Designing a minibinder against the type IV pilus protein PilW

The target was the bacterial type IV pilus biogenesis/stability protein PilW.

Target sequence: MDFRDEEDMLFDVDNLIEEGAVKEAKALLYKVLENYPDYSKAHNHLGWIYHYKMLDYEKAEMHYKLAVKFAGNYHSPYHNYAYLLIDKGYNEEMLTFGEKALQIKTVDESIIFSLIAKAHELNGDFFKAYSYYKKAKQKALRNDFIKDIDASLQRLHNKMSIFQKLKLIFK

Starting binder sequence: VEGVNLDDLDEEGKIMVILMRFLMRRYGFTEEELEDLSFEDLVDLAVDVRQEERENGMPTRAQRMRLLNFYRNR

Folding the sequences together gives this model.
Amino acid sequence: MDFRDEEDMLFDVDNLIEEGAVKEAKALLYKVLENYPDYSKAHNHLGWIYHYKMLDYEKAEMHYKLAVKFAGNYHSPYHNYAYLLIDKGYNEEMLTFGEKALQIKTVDESIIFSLIAKAHELNGDFFKAYSYYKKAKQKALRNDFIKDIDASLQRLHNKMSIFQKLKLIFK
Amino acid sequence: VEGVNLDDLDEEGKIMVILMRFLMRRYGFTEEELEDLSFEDLVDLAVDVRQEERENGMPTRAQRMRLLNFYRNR
């Protein structure tokens, strides 16, 4: 089978997911992996299903890590693994992984900066969180994402003490 | 490994068996050659042998064994 046959099967997976046929989508993805076990997109799709449809974060992480390992220039697993690390509360791992992800030219830096910011916020490091949310906003190109970043900045501001807010003014 | 029912395995085991079957079928590795590799080493071997094939065509047995021995000895 050539590369395009895998892509045709992934198109079918996307349709099955949209129809709510998650079990069938999973079965097809494992069938793809039996012939192409290093196919990053297949692992990324399985990671996404486990992450958001089955809420099995351990299986999600395994597949996202494999998707990253096999990714080459395929950016999507870098974003998806970063979201999972935040969802798992693995804030220090997110900070380390974020540095790696920023080296990949195809990733959306605004997404990675926003997730680094969220890791700092969850650690209680509100000044670093603020700095990284501002970096994310500076790089963002979509208005809906800018709106999400602004909501995150407001949330951060609500968590900060009056003295912490004053420090932002005098920086 | 050819007779293993994937449904009996945890997720790591499923992927290990799938990778072993692929490496055996496509590149001619034996089960004995692969069975003692860690999950990480098996994944890394698959990455390297596929990259060799992409760049230089199907690797010779000597080339495949050189890659295998690197991961068996690290």

All structures and effects described here were computed, and none was measured.

Trial 1. When E12→D + F39→L was introduced into the starting design, our first template, predicted binding weakened. In the binder's first helix, D12 still lay against target M62, as E12 had. In the third helix, F39 had covered target M62 and L66, whereas L39 only grazed M62. Losing that hydrophobic cover was the likelier cause, although the two mutations were not separated.

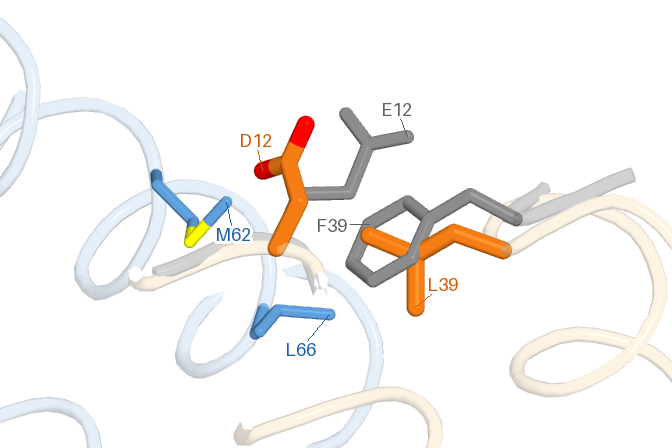
E12→D + F39→L beside target M62 and L66, with old side chains in gray, new ones in orange and target residues in blue. Throughout, dashed lines are the polar contacts of just the one model drawn; the text follows the consensus of the predictions, so the two can differ.

Trial 2. For E11→S + V43→A, predicted affinity fell below the template's. Binder E11 had hydrogen-bonded to target Y30 and H63 while packing against both, and against Y50, K59 and M62. Serine kept the hydrogen bonds but packed only on K59. In the third helix, A43 touched target K69 instead of the L66 and F70 that valine had reached. Either loss of packing could have been responsible.

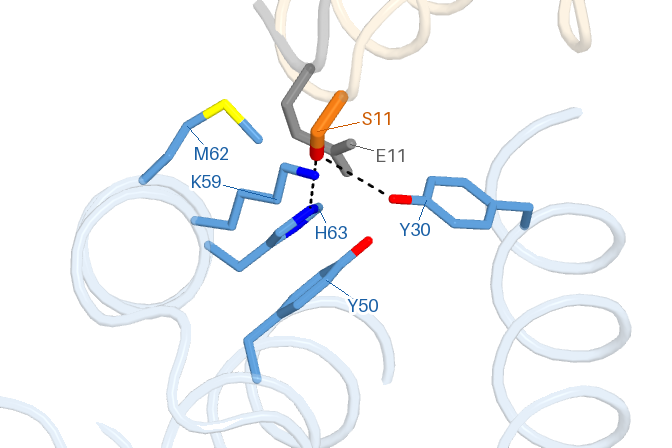
E11→S with target Y30, Y50, K59, M62 and H63.

Trial 3. R50→Y probably made a worse binder, going by the prediction. The arginine, in the binder's third helix, had formed a salt bridge with D38 in a target loop. Tyrosine lay against target D38 and F70 but had no charge to offer the carboxylate. Binder I18, L19 and F39 also lost contacts, so the cost may have extended beyond the salt bridge.

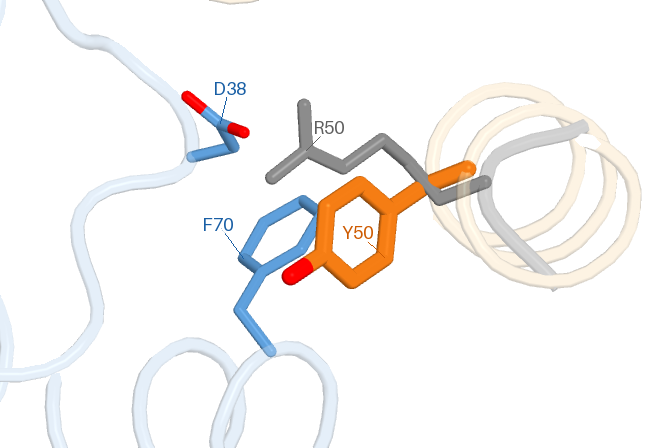
R50→Y with target D38 and F70, the old binder laid onto the new pose.

Trial 4. When L19→A was modeled, the complex was destabilized. From the binder's first helix, leucine had rested on the ring of target P37, while alanine made no lasting contact. Binder F39 also came away from target M62 and L66, suggesting that a large side chain at 19 helped support the surrounding interface.

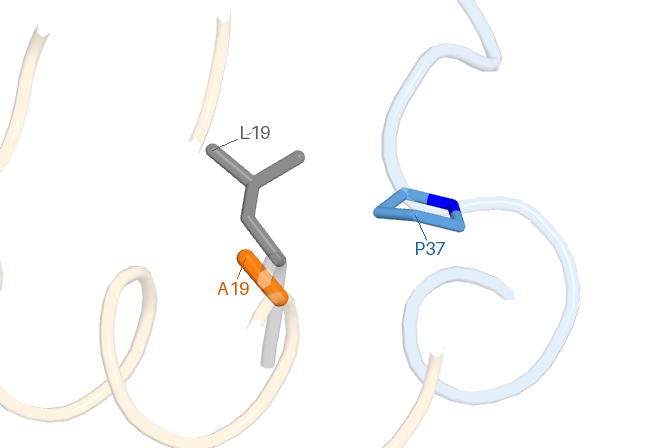
L19→A beside target P37.

Trial 5. With L19→M, the target was predicted to find the binder an essentially unchanged partner. Methionine kept the contact with target P37 and extended to F70, while binder F39 slipped off target L66. Taken with the alanine result, this suggested that position 19 needed hydrophobic bulk but tolerated a different shape. We kept leucine.

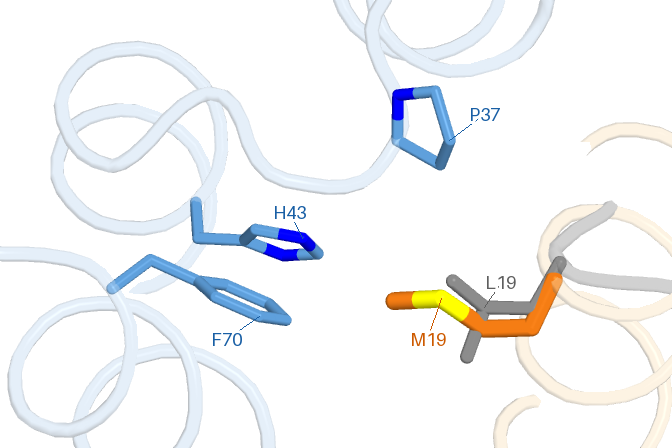
L19→M with target P37, H43 and F70.

Trial 6. Introducing L6→I left predicted binding about where it was. This residue sat in a binder loop ahead of the first helix, and both isomers merely brushed target E34. So marginal a contact presumably had little to gain or lose from moving a methyl branch.

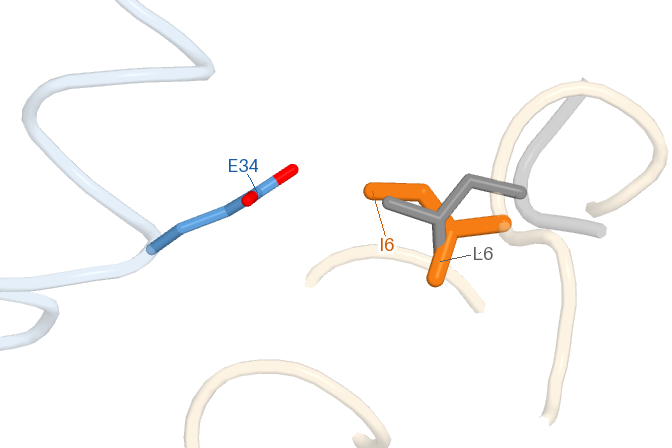
L6→I beside target E34.

Trial 7. For F39→V, predicted affinity was diminished relative to the template. Valine made no sustained contact with the target, leaving M62 and L66 without the phenyl ring that had covered them. As a single mutation, this showed that binder position 39 mattered in its own right, probably because a short side chain could not span the gap.

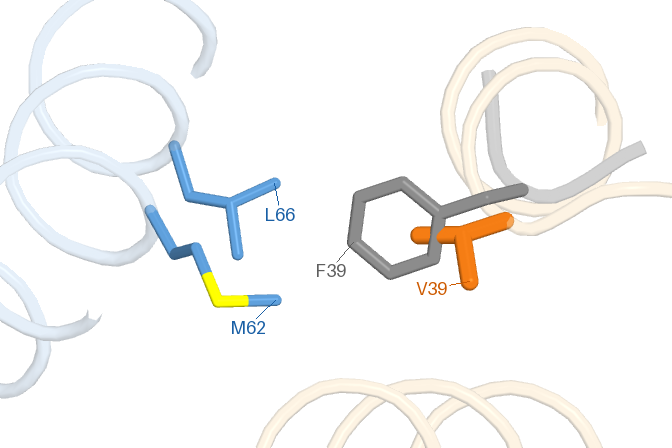
F39→V with target M62 and L66.

Trial 8. F39→M + V43→I was modeled as a probably poorer binder. Despite its length, M39 did not settle on target M62 or L66. I43 kept target L66 but exchanged F70 for K69, and binder I18 and L19 lost their contacts with target E34 and P37. The mutations could not be judged separately, but leucine, valine and methionine had now all failed to reproduce the packing of F39, hinting that its broad, flat ring was important.

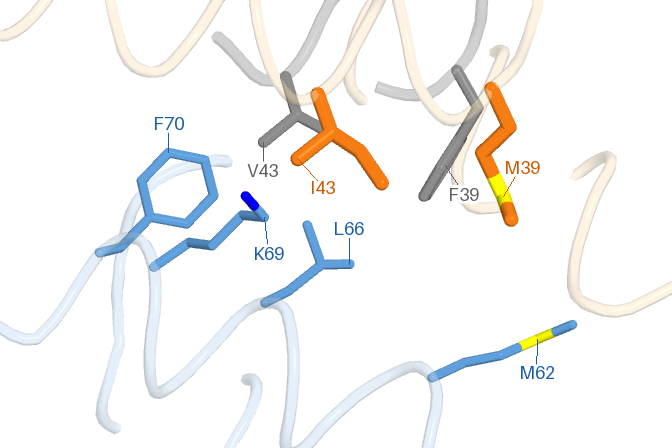
F39→M + V43→I with target M62, L66, K69 and F70.

Trial 9. Modeling E11→M + V47→W gave a less stable complex. Methionine packed against the same target residues as the glutamate but gave up the hydrogen bonds to Y30 and H63. In the binder's third helix, tryptophan lay on target K69 and F70, as valine had. The missing hydrogen bonds offered a plausible explanation, though a poor fit of the bulky indole could not be excluded.

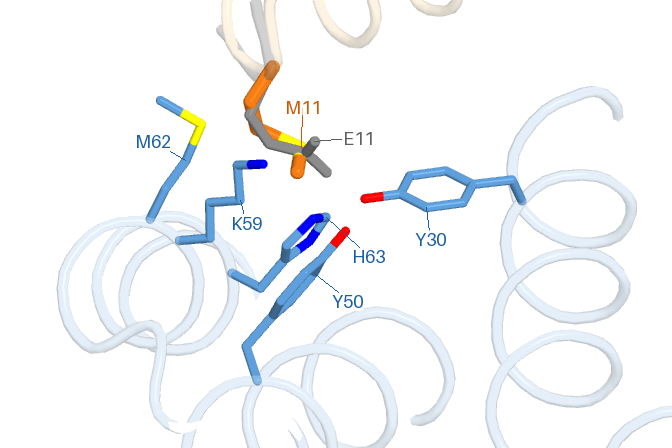
E11→M with target Y30, Y50, K59, M62 and H63.

Trial 10. Engineering in L19→A + E52→I was predicted to give the target a looser partner. Alanine again lost the contact with target P37. Position 52, in the binder's third helix, had no persistent target contact as either residue. L19→A had been unfavorable alone, so it could account for the result, and I52 evidently did not rescue it.

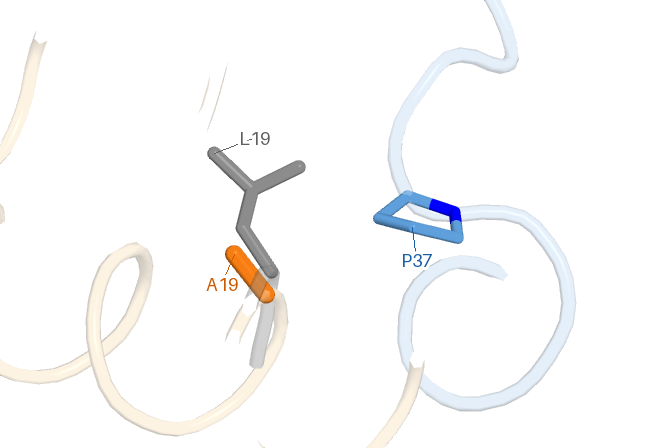
L19→A next to target P37.

Trial 11. When V47→F + R50→N was introduced, predicted binding improved. F47 met target K69 and F70, as valine had, but offered a larger surface to the lysine's aliphatic stem and the neighboring ring. N50 replaced the salt bridge to target D38 with a hydrogen bond, and binder E11 gained a hydrogen bond to target Y50. Better packing at 47 seemed plausible, but this trial alone could not assign the credit. The double mutant became the template.

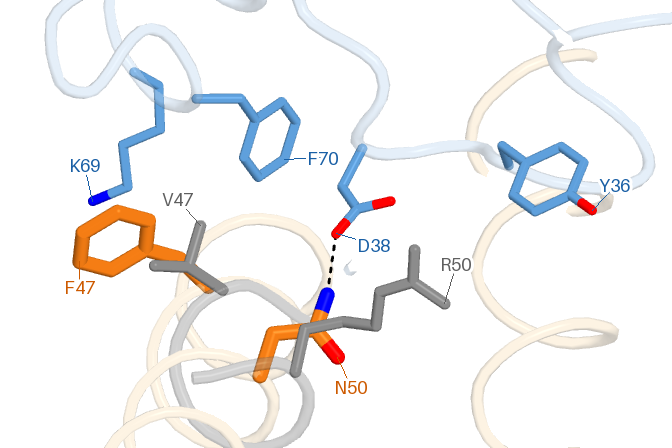
V47→F + R50→N with target Y36, D38, K69 and F70.

Trial 12. With F47→Y, the new template's predicted affinity was retained. Tyrosine kept the packing on target K69 and F70, and its hydroxyl added no hydrogen bond to the target. Elsewhere, binder R25 formed a hydrogen bond to the backbone of target E34, without evident benefit. The two rings appeared interchangeable, and F47 stayed.

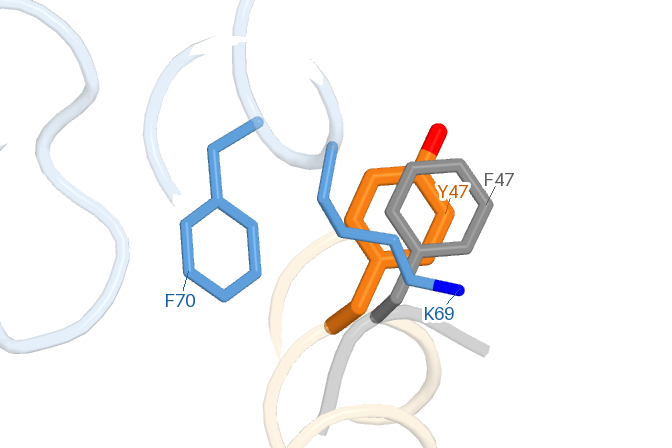
F47→Y with target K69 and F70.

Trial 13. E35→K + F47→L came out of the prediction as a probably neutral change. Position 35, in the binder's second helix, did not engage the target with either charge. Leucine still packed on target K69 and F70. Unless the two mutations offset each other, position 47 did not require an aromatic ring, and a fairly large aliphatic group would serve. Neither mutation was kept.

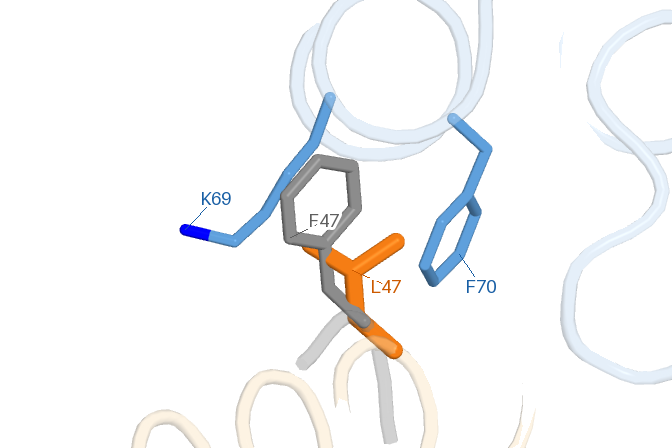
F47→L with target K69 and F70.

Trial 14. When I15→L was modeled, the stability of the complex was largely unaffected. From the binder's first helix, isoleucine had packed on target H63, and leucine reached M62 as well. Meanwhile, binder E11 lost both its hydrogen bond and its packing with target Y50. The gain and loss may have canceled, or both may have been minor. I15 remained.

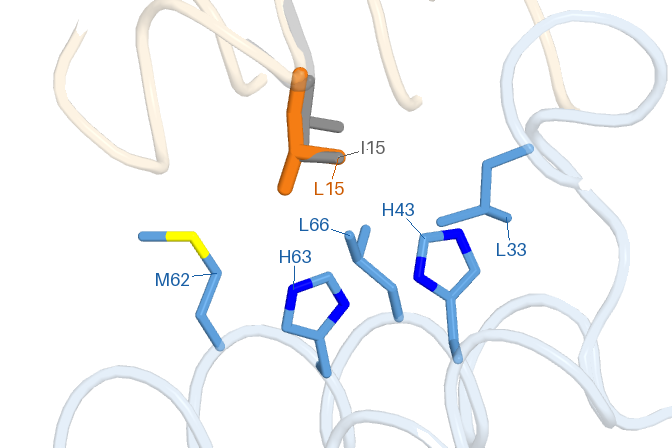
I15→L with target L33, H43, M62, H63 and L66.

Trial 15. With N50→R engineered in, the binder was predicted to be a tighter partner for the target. Arginine restored the salt bridge and packing with target D38, where asparagine had offered only a hydrogen bond. Binder R25 also hydrogen-bonded to the backbone of target E34. A long, positive side chain seemed to suit the exposed aspartate best. This design became the template, and because it differed from the start only by V47→F, the gain in trial 11 could now be credited to the phenylalanine.

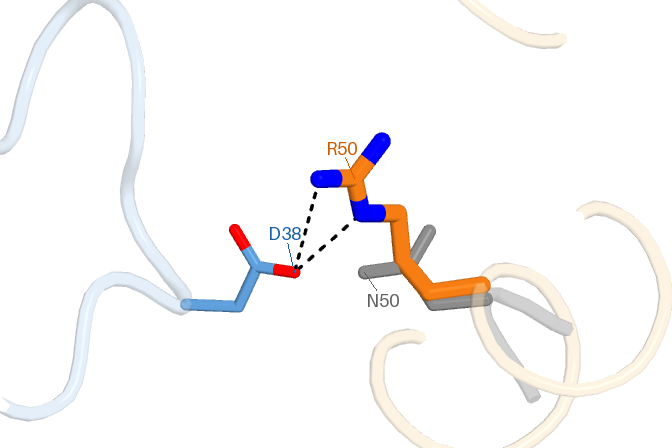
N50→R beside target D38.

Trial 16. Introducing A46→L strengthened predicted binding. Alanine, in the binder's third helix, had made no steady contact, whereas leucine reached P37 and D38 in the target loop. Binder I15 picked up target M62 and binder V43 regained target F70, while binder L6 and I18 lost contact with target E34 and P37, respectively. Leucine probably filled unused space beside the proline ring, and it was carried into the template.

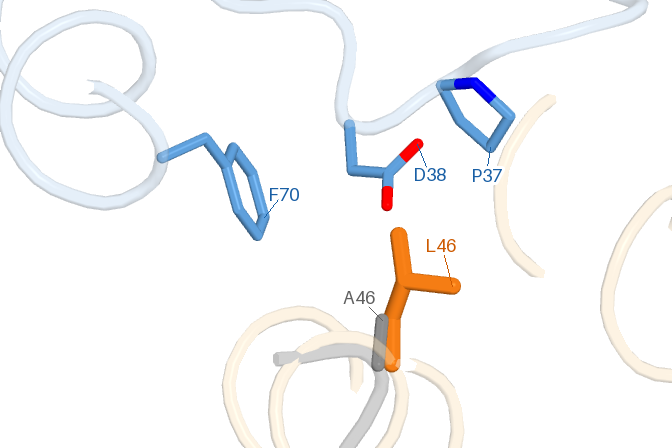
A46→L with target P37, D38 and F70.

Trial 17. For F22→Y, predicted affinity stayed close to the template's. In the binder's first helix, either ring lay against target N35 and P37, and the hydroxyl found no hydrogen-bonding partner on the target. Binder L19 lost its contact with target P37 at no apparent cost, so that contact alone may not explain the earlier effect of L19→A. F22 was kept.

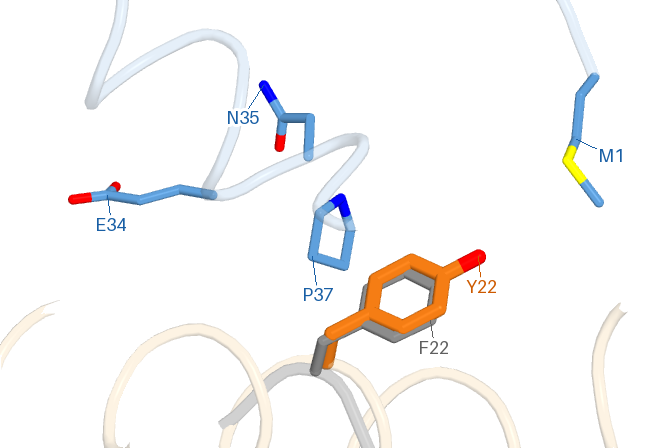
F22→Y with target M1, E34, N35 and P37.

The best design overall was the template from trial 16, which differed from the start by A46→L + V47→F. It was predicted to bind far better than the starting design, and its interface was modeled with confidence.

Final binder sequence: VEGVNLDDLDEEGKIMVILMRFLMRRYGFTEEELEDLSFEDLVDLLFDVRQEERENGMPTRAQRMRLLNFYRNR

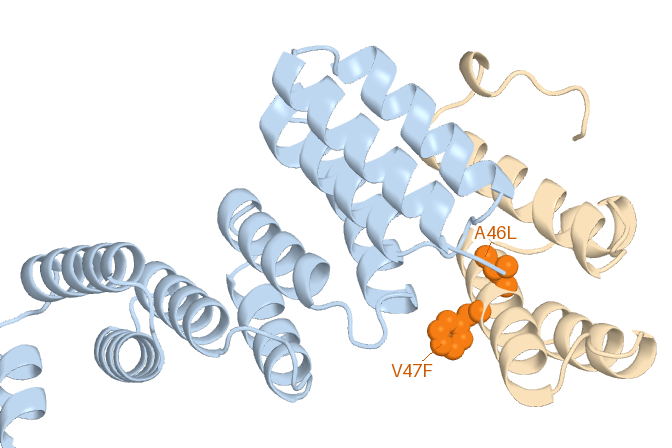
The whole final complex, with the target in pale blue, the binder in pale orange and the side chains that differ from the start as orange spheres.

For this target, the predictions favored a binder whose first and third helices covered two nonpolar patches, with polar anchors alongside. On the patch formed by target M62, L66, K69 and F70, they favored phenylalanine at binder 39 and a side chain larger than valine at 47, where phenylalanine, tyrosine and apparently leucine performed alike. V43 lay between them and was replaced only in unfavorable double mutants. Around target P37, they favored leucine at binder 46, leucine or methionine at 19, and phenylalanine or tyrosine at 22. Isoleucine and leucine both suited binder 15, near target M62 and H63.

Among the polar anchors, arginine at binder 50, paired with target D38, was preferred to asparagine or tyrosine. Binder E11 combined extensive packing with hydrogen bonds to target Y30, Y50 and H63 and looked worth keeping, although it was never changed alone. The salt bridge from binder D44 to target K69 and the contacts of binder K14, I18 and R25 were not tested by mutation.

The predictions argued against shrinking position 19 to alanine, replacing the ring at 39 with an aliphatic group, or removing the positive charge at 50. Changes at positions with little or no target contact brought no visible benefit, with the exception of 46, where a longer side chain could reach the target.